# Substitutions in a minibinder against an HD/PDEase domain-containing protein

The target is an HD/PDEase domain-containing protein, or possibly one domain of it. The binding site is a mostly helical surface that extends to the C-terminal end of the chain shown.

Target sequence: MLQLPESEFILKKLTDELAPHLHYHSVAHTIDVFKTAEYLAEKENIDVADTKLLLIAALYHDSGYLHQSVGHESVSCKIASDVLPTFGYNPDEVEKIKTIIKATQLPQNPGSKLEKIICDADLDYLGRDDFFETGYKLYLEMLAEGRIANEEDWNRLQVDFLRQHRYFTTTAQQLRNKKKDQNLTILLSKLLP

Starting minibinder, 85 residues: QNEANKKLIKALAKILPKLGKEIEELLKDNTPAAKKKIKEIAKEYVKIFFEVKDLYQQSNDDDDDDAFDKFFDDFLVVAEKIYDQ

Modelled complex:
């Protein structure tokens, strides 16, 4: 599915045009979310047609970062609406893709199975071994945008975020819950006396 | 080496529940003395936590994964209670 013309179109735009300060919201993140969503869709027994819509939504979900960080989800939906019909997507398919993209907005509140999968794929890193390295990229990005002041504020934000977050699919829960709790434990140990 | 590490992990893992219980009892008390004692015990608890974590990372043996998971879970419960203070 990365070989589709609509996939190559958006990946080229992200590669060529994303601002250099976007250390976390990069092409690498988009590809990571795509691969994680593909894995979750397989394990959650999603059919081929819905899997295609999910994976296209994954590739487009952060395309709004071509223009802005705050409110990027609505811009991503606009890009999907403008672009995907030119690649043969009908209005019902486009609306389903936009619904999946919108589900990535924080706070997460997915209703459908596809929305749950994209939410879990988007925040897969919270329960991974590379949590701190990946999270540091987001810290640097937010620091450059003036959205975070220092590492202590960042660590408190991460604690509060991890405590509110939950994985929605059984597959992600089984795969990631334990490491997420370990990552939270390490963060808390840095903030205690 | 692996046998010595397993013995040390087991000894340290027995200490942590006792420290966690002491912190939980002190958290029921709002006095400045209780808060000071919580800080003192928490420093020891965090130190032991990292010692156990480092020893598990040196081990390639997964036979104690359930004990290690419980160690993390117990620390998490206590740490969140302290954080909410």
């Amino acid at each position: 599915m990365l070989q589709l013309p609509e996939s190559e179109f958006i990946l080229k735009k992200l590669t060529d045009e994303l601002a250099p300060h976007l250390h976390y919201h990069s092409v690498a993140h988009t590809i990571d979310v795509f691969k994680t969503a593909e894995y979750l869709a397989e394990k959650e027994n999603i059919d081929v047609a819905d899997t295609k819509l999910l994976l296209i939504a994954a590739l487009y979900h952060d395309s709004g970062y071509l223009h802005q960080s705050v409110g990027h989800e609505s811009v991503s939906c606009k890009i999907a609406s403008d672009v995907l019909p030119t690649f043969g997507y009908n209005p019902d398919e486009v609306e389903k893709i936009k619904t999946i993209i919108k589900a990535t907005q924080l706070p997460q509140n997915p209703g459908s199975k596809l929305e749950k999968i994209i939410c879990d794929a988007d925040l897969d890193y919270l329960g991974r071994d590379d949590f701190f390295e990946t999270g540091y990229k987001l810290y640097l990005e937010m620091l450059a945008e003036g959205r975070i002041a220092n590492e202590e504020d960042w660590n408190r934000l991460q604690v509060d975020f991890l405590r509110q977050h939950r994985y929605f699919t059984t597959t992600a829960q089984q795969l990631r819950n334990k490491k997420k709790d370990q990552n939270l434990t390490i963060l808390l140990s840095k903030l205690l006396p | 080496q692996n046998e010595a590490n397993k013995k040390l992990i087991k000894a340290l893992a027995k200490i942590l529940p006792k420290l966690g219980k002491e912190i939980e009892e002190l958290l029921k008390d709002n006095t400045p003395a209780a808060k000071k004692k919580i800080k003192e015990i928490a420093k020891e608890y965090v130190k032991i936590f990292f010692e156990v974590k480092d020893l598990y990372q040196q081990s390639n043996d997964d036979d104690d994964d359930d004990a290690f998971d419980k160690f993390f879970d117990d620390f998490l419960v206590v740490a969140e209670k302290i954080y909410d203070q």

All structures and effects described here come from computational prediction, and none is measured in the laboratory.

In the starting model, binder helix 3 supplies most of the interface. Its F72, F75, L76, A79 and I82 lie along the target from D181 to L192, and its Y83 reaches target V159, D160 and L188. Binder D69 forms a salt bridge with target K178, as binder E80 and D84 do with target R163. Binder helix 2 adds contacts with target T185, S189 and P193. Each step makes substitutions in the running best, initially this design, and is compared with it.

Step 1. S59Q+D69N+F75E+E80L gives a large predicted loss. The variant has no reliable placement on the target, so only the old contacts can be read. Binder D69 and E80 lose the charges that pair with target K178 and R163, and a carboxylate replaces the F75 ring against target T185 and S189. Their separate effects are unknown.

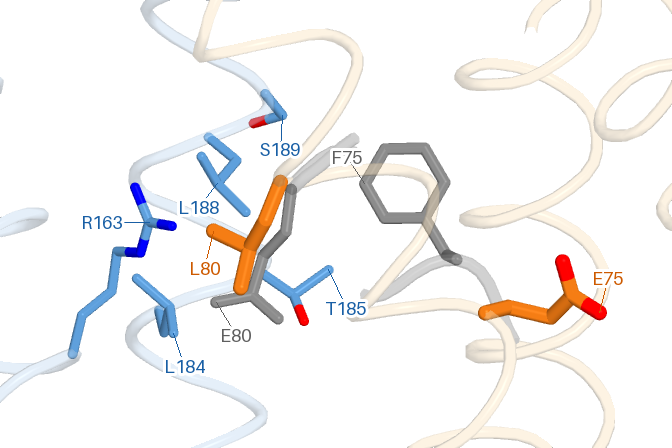
Binder E80L and F75E near target R163, T185 and S189, with old side chains in gray, new ones in orange and target residues in blue. Dashes in these pictures mark polar contacts in a single prediction; the text counts only contacts that most of the models share.

Step 2. F75T+E80R is computed to be strongly unfavorable, and no dependable complex emerges. Threonine offers target T185 and S189 much less surface than phenylalanine, while arginine puts a positive charge where the binder had paired with target R163. Either could account for the result.

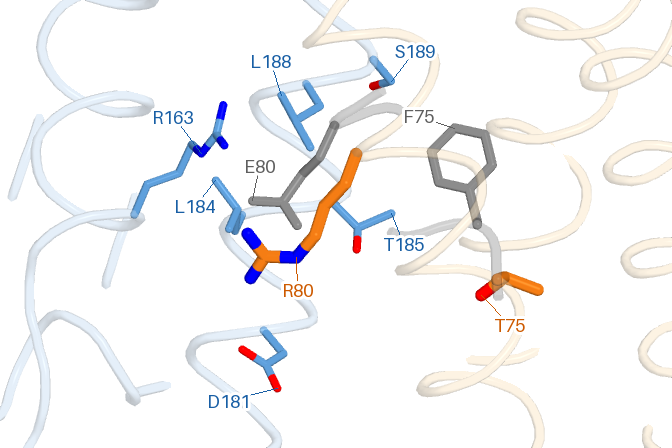
Binder E80R and F75T with target R163, T185 and S189.

Step 3. With A42Y+F72S+L76Y+I82L, the design is predicted to bind far more weakly, in an uncertain position. Serine removes the ring that meets target Q182 and T185. The tyrosines may crowd target P193 at binder position 42 and target D181 and L184 at position 76, and I82L reshapes the side chain facing target L192.

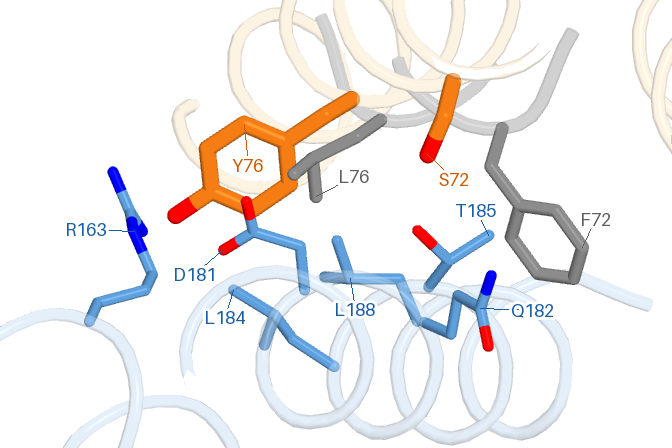
Binder L76Y and F72S beside target D181, Q182, L184 and T185.

Step 4. E44V+F72L+F75L+E80L brings a large predicted loss, with no trustworthy bound structure. Binder E44 has no stable target contact, but both phenylalanines rest on target T185, and E80 pairs with target R163. Leucine keeps positions 72 and 75 nonpolar, so shape may matter there, although no substitution is isolated.

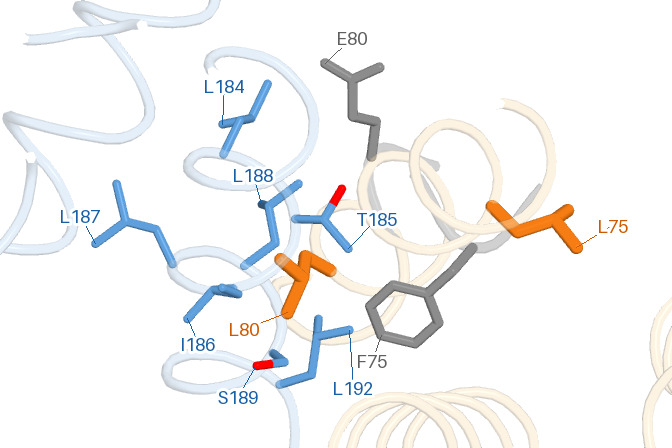
Binder E80L and F75L, overlaid on the earlier pose, near target L184, T185, L188 and S189.

Step 5. Y83E alone is computed to be highly unfavorable. The binder tyrosine lies against target V159 and L188 and hydrogen bonds to target D160. The variant cannot be placed reliably, but glutamate plausibly sacrifices the nonpolar contact and brings a like charge toward D160.

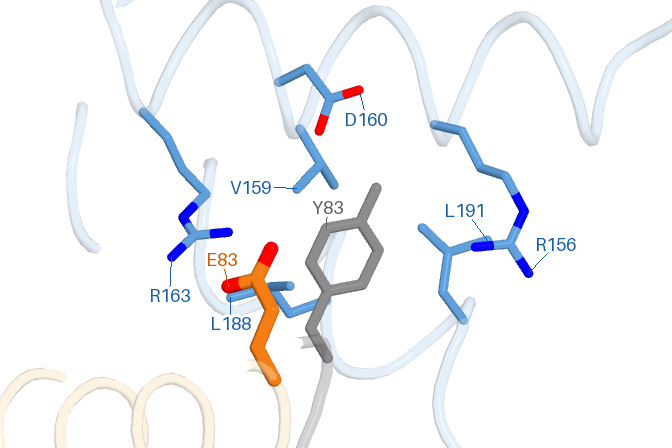
Binder Y83E, superimposed on the earlier pose, among target V159, D160, R163 and L188.

Step 6. Y83L is predicted to bind much more weakly, again without a well-defined complex. Leucine is hydrophobic, but it is shorter than tyrosine and cannot hydrogen bond to target D160 through its side chain. In this background, nonpolar character alone appears insufficient at binder position 83.

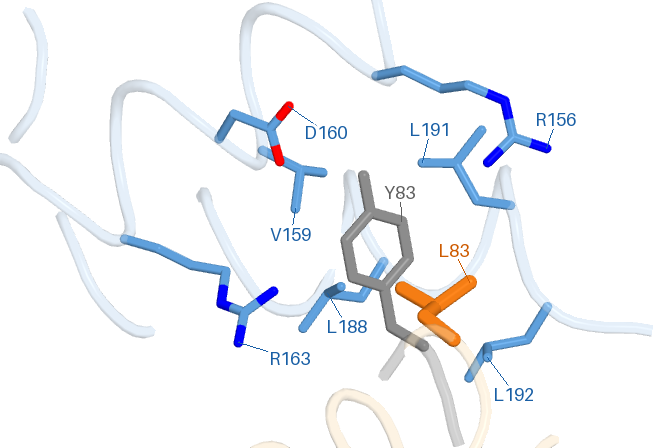
Binder Y83L with target V159, D160, R163 and L188.

Step 7. F72Y+A79Q produces a large predicted loss and leaves the binding geometry unresolved. Tyrosine adds a hydroxyl to the ring contacting target Q182 and T185, while glutamine replaces a methyl group against target L188. Either site may lack room for a larger, more polar group.

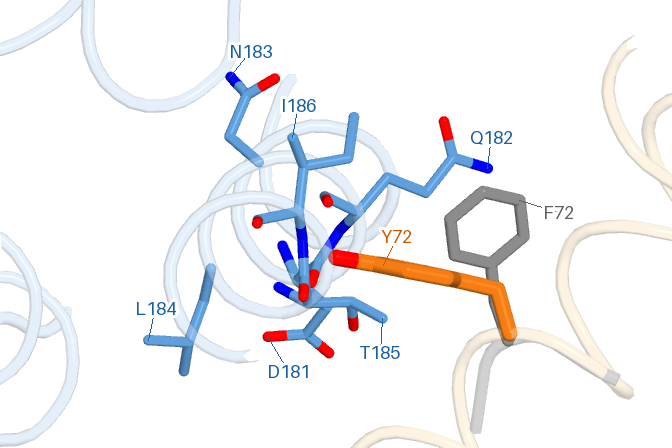
Binder F72Y, placed on the earlier pose, near target Q182, T185 and I186.

Step 8. F68M+I82W+Y83V+D84N is computed to be very unfavorable, with no credible placement. Binder F68 only grazes target Q182, so the other substitutions are likelier causes. Tryptophan adds bulk beside target L192, valine has less reach toward target V159 and D160, and asparagine cannot keep the salt bridge to target R163.

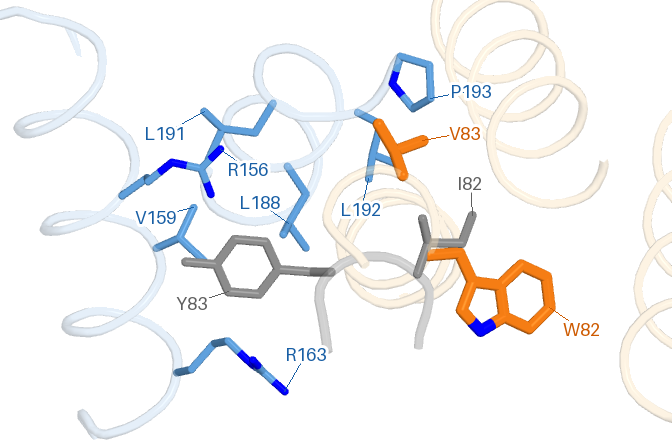
Binder Y83V and I82W, overlaid on the earlier pose, with target V159, R163, L188 and L192.

Step 9. E80R by itself gives a large predicted loss. No reliable complex is available, but repulsion from target R163, the glutamate's former partner, is a reasonable inference. This substitution could also suffice to explain step 2. The starting design remains the running best.

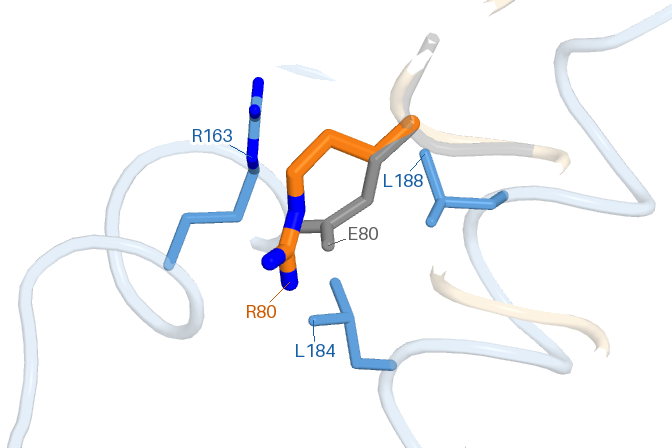
Binder E80R, superimposed on the earlier pose, near target R163, L184 and L188.

Step 10. F50I is predicted to bind much more tightly and becomes the running best. The isoleucine only brushes target S189, which the phenylalanine had rested against. Elsewhere, binder F49 gains contact with S189, binder F72 reaches target I186, and binder D73 no longer sits near the like-charged target D181. The smaller side chain may let its neighbors settle more closely on the target.

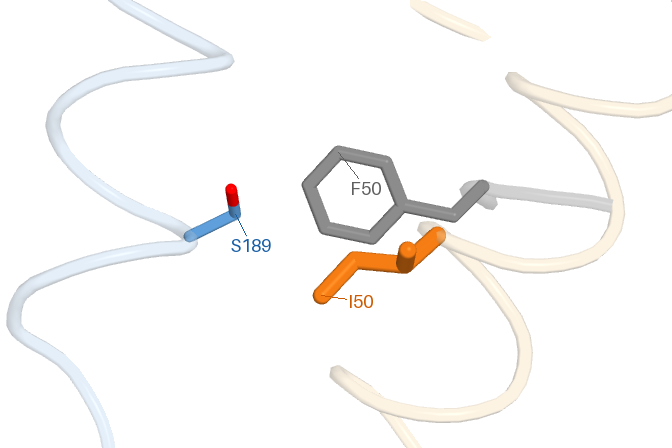
Binder F50I beside target S189.

Step 11. Q57E+E80L yields a predicted gain, and both substitutions are carried forward. Binder position 57 has no persistent target contact before or after. L80 gives up the salt bridge but still lies against target R163 and adds target L188. Packing on the arginine's aliphatic stem and the nearby leucine may outweigh the lost charge pair, though a contribution from Q57E cannot be excluded. This also suggests that E80L was not the main problem in steps 1 and 4.

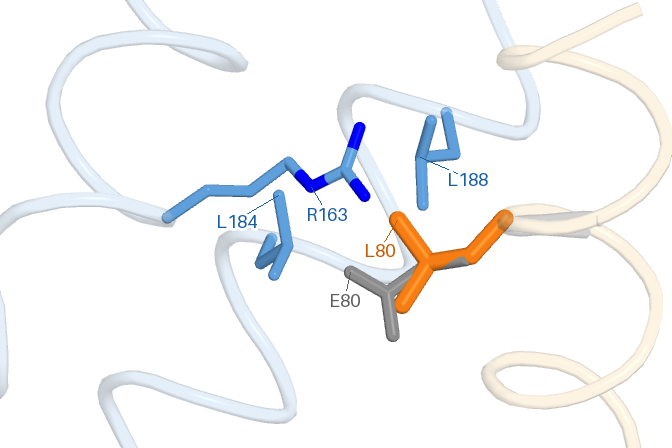
Binder E80L with target R163, L184 and L188.

Step 12. F72Y+A79K is computed to be strongly unfavorable, and the binder has no convincing placement. Binder F72 now contacts target Q182, T185 and I186, while A79 still faces target L188, a poor partner for a long, charged side chain. As in step 7, the added hydroxyl cannot be separated from the enlargement at position 79.

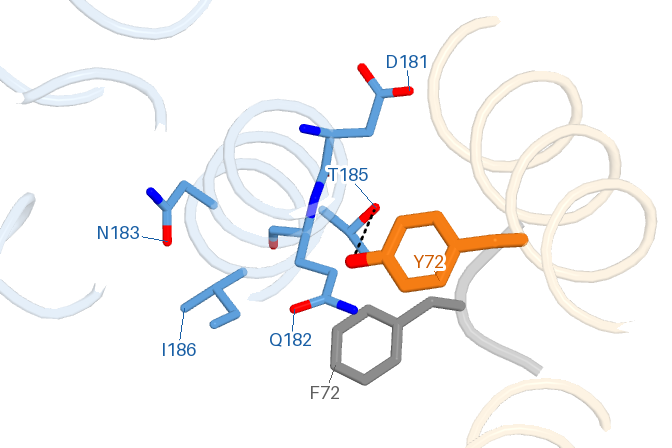
Binder F72Y beside target Q182, T185 and I186.

Step 13. For A42R+F49L+K53L+L80F, the predicted loss is large and the new contacts cannot be assigned. All four binder positions touch the target: A42 at P193, F49 at T185 and S189, K53 at I186, and L80 at R163 and L188. Added bulk at 42 or 80, or reduced reach at 49 or 53, could disturb the fit.

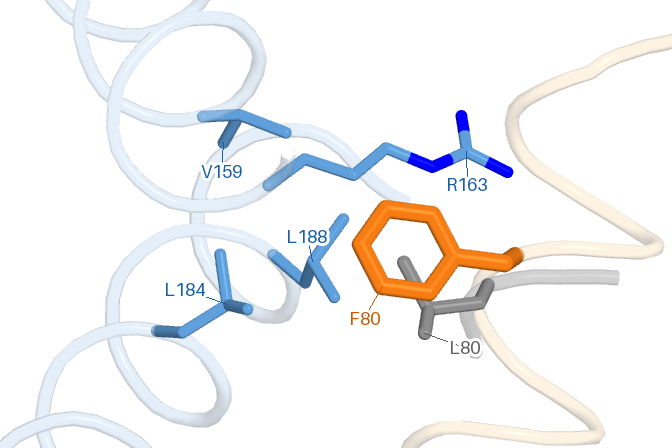
Binder L80F among target V159, R163, L184 and L188.

Step 14. K39M+D61E+F72M+Y83L is computed to be favorable and becomes the running best. Binder M39 keeps the contact with target P193, E61 lies in a loop without a stable target partner, and the flexible M72 retains target Q182, T185 and I186. Binder L83 meets target R163 in place of the tyrosine's partners. Binder D69 gains a hydrogen bond to target Q182, while binder V46 loses target L192. No single substitution can be credited, but the contrast with step 6 suggests that tolerance of Y83L depends on the surrounding sequence.

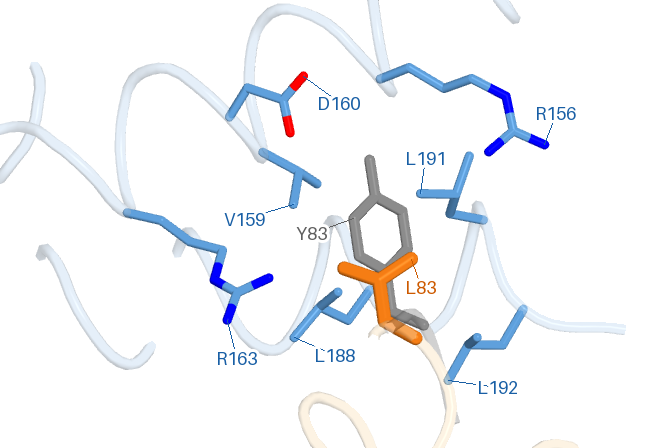
Binder Y83L near target V159, D160, R163 and L188.

Step 15. D69E+L80E is predicted to bind more weakly and is not kept. Binder E69 preserves the salt bridge to target K178 but lacks the hydrogen bond to target Q182. E80 restores the salt bridge to target R163 and loses target L188. Binder M72 and L76 also lose target I186 and T185, respectively. The extra charge pair apparently does not repay these lost contacts.

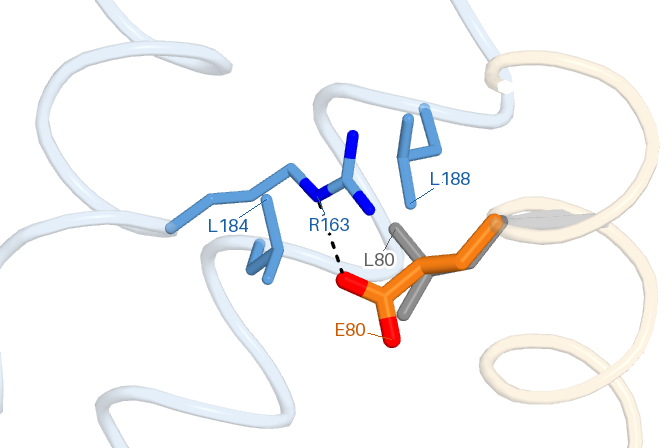
Binder L80E with target R163, L184 and L188.

Step 16. M72L alone causes a large predicted loss. Leucine still touches target Q182 and T185 but no longer reaches I186. Both side chains are hydrophobic, so methionine's longer, unbranched shape probably makes the difference. Contact with I186 likewise appears with the predicted gain in step 10 and disappears with the predicted loss in step 15.

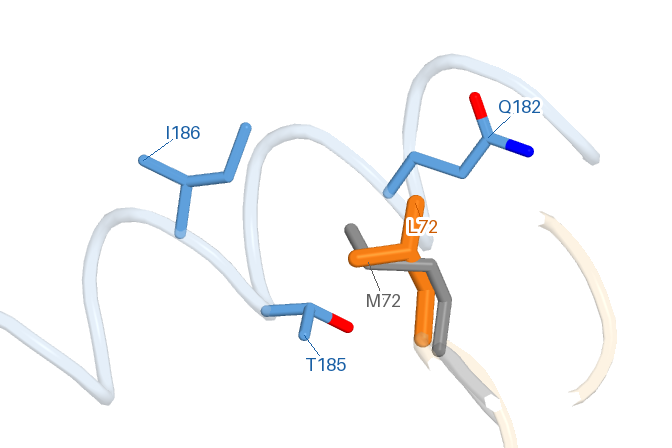
Binder M72L beside target Q182, T185 and I186.

Step 17. F49G+M72Y+F75D+L83W is computed to be highly unfavorable, with no reliable bound arrangement. The binder loses both rings that cover target T185 and S189, and glycine may also destabilize helix 2. Bulky aromatics at binder positions 72 and 83 may add crowding, but the effects cannot be separated.

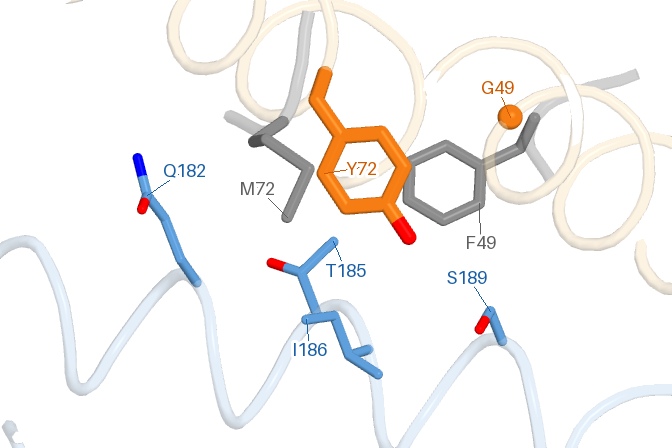
Binder M72Y and F49G, overlaid on the earlier pose, with target Q182, T185, I186 and S189.

The best design overall comes from step 14. It carries K39M+F50I+Q57E+D61E+F72M+E80L+Y83L and is predicted to bind much more tightly than the start, with a confidently modelled interface.

Final sequence: QNEANKKLIKALAKILPKLGKEIEELLKDNTPAAKKKIMEIAKEYVKIFIEVKDLYEQSNEDDDDDAFDKFMDDFLVVALKILDQ

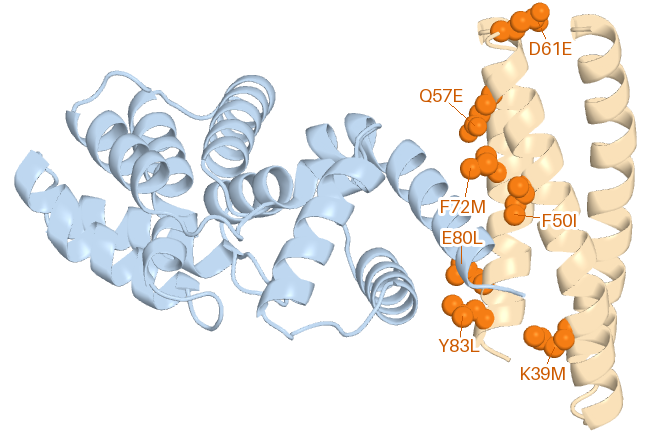
The final complex, with the target in pale blue, the binder in pale orange and side chains that differ from the start as orange spheres.

The predictions favor a largely nonpolar binder face along target D181 to P193. At its center, binder F49 and F75 cover target T185 and S189, L76 meets target D181, L184 and T185, and M72 and K53 reach target I186. Methionine is preferred to leucine at binder position 72, and isoleucine to phenylalanine at 50. The small A79 and the aliphatic L80 of the binder meet target L188, I82 meets target L192, and M39 and A42 meet target P193. Acidic residues suit the ends of this face, with binder D69 at target K178 and Q182, and binder D84 at target R163.

The predictions disfavor arginine at binder position 80 and glutamate at 83, while leucine at 83 is tolerated only alongside other substitutions. Replacing the rings at 49 or 75, enlarging 42 or 79, and placing tyrosine at 72 also look best avoided, although that evidence comes only from combined substitutions.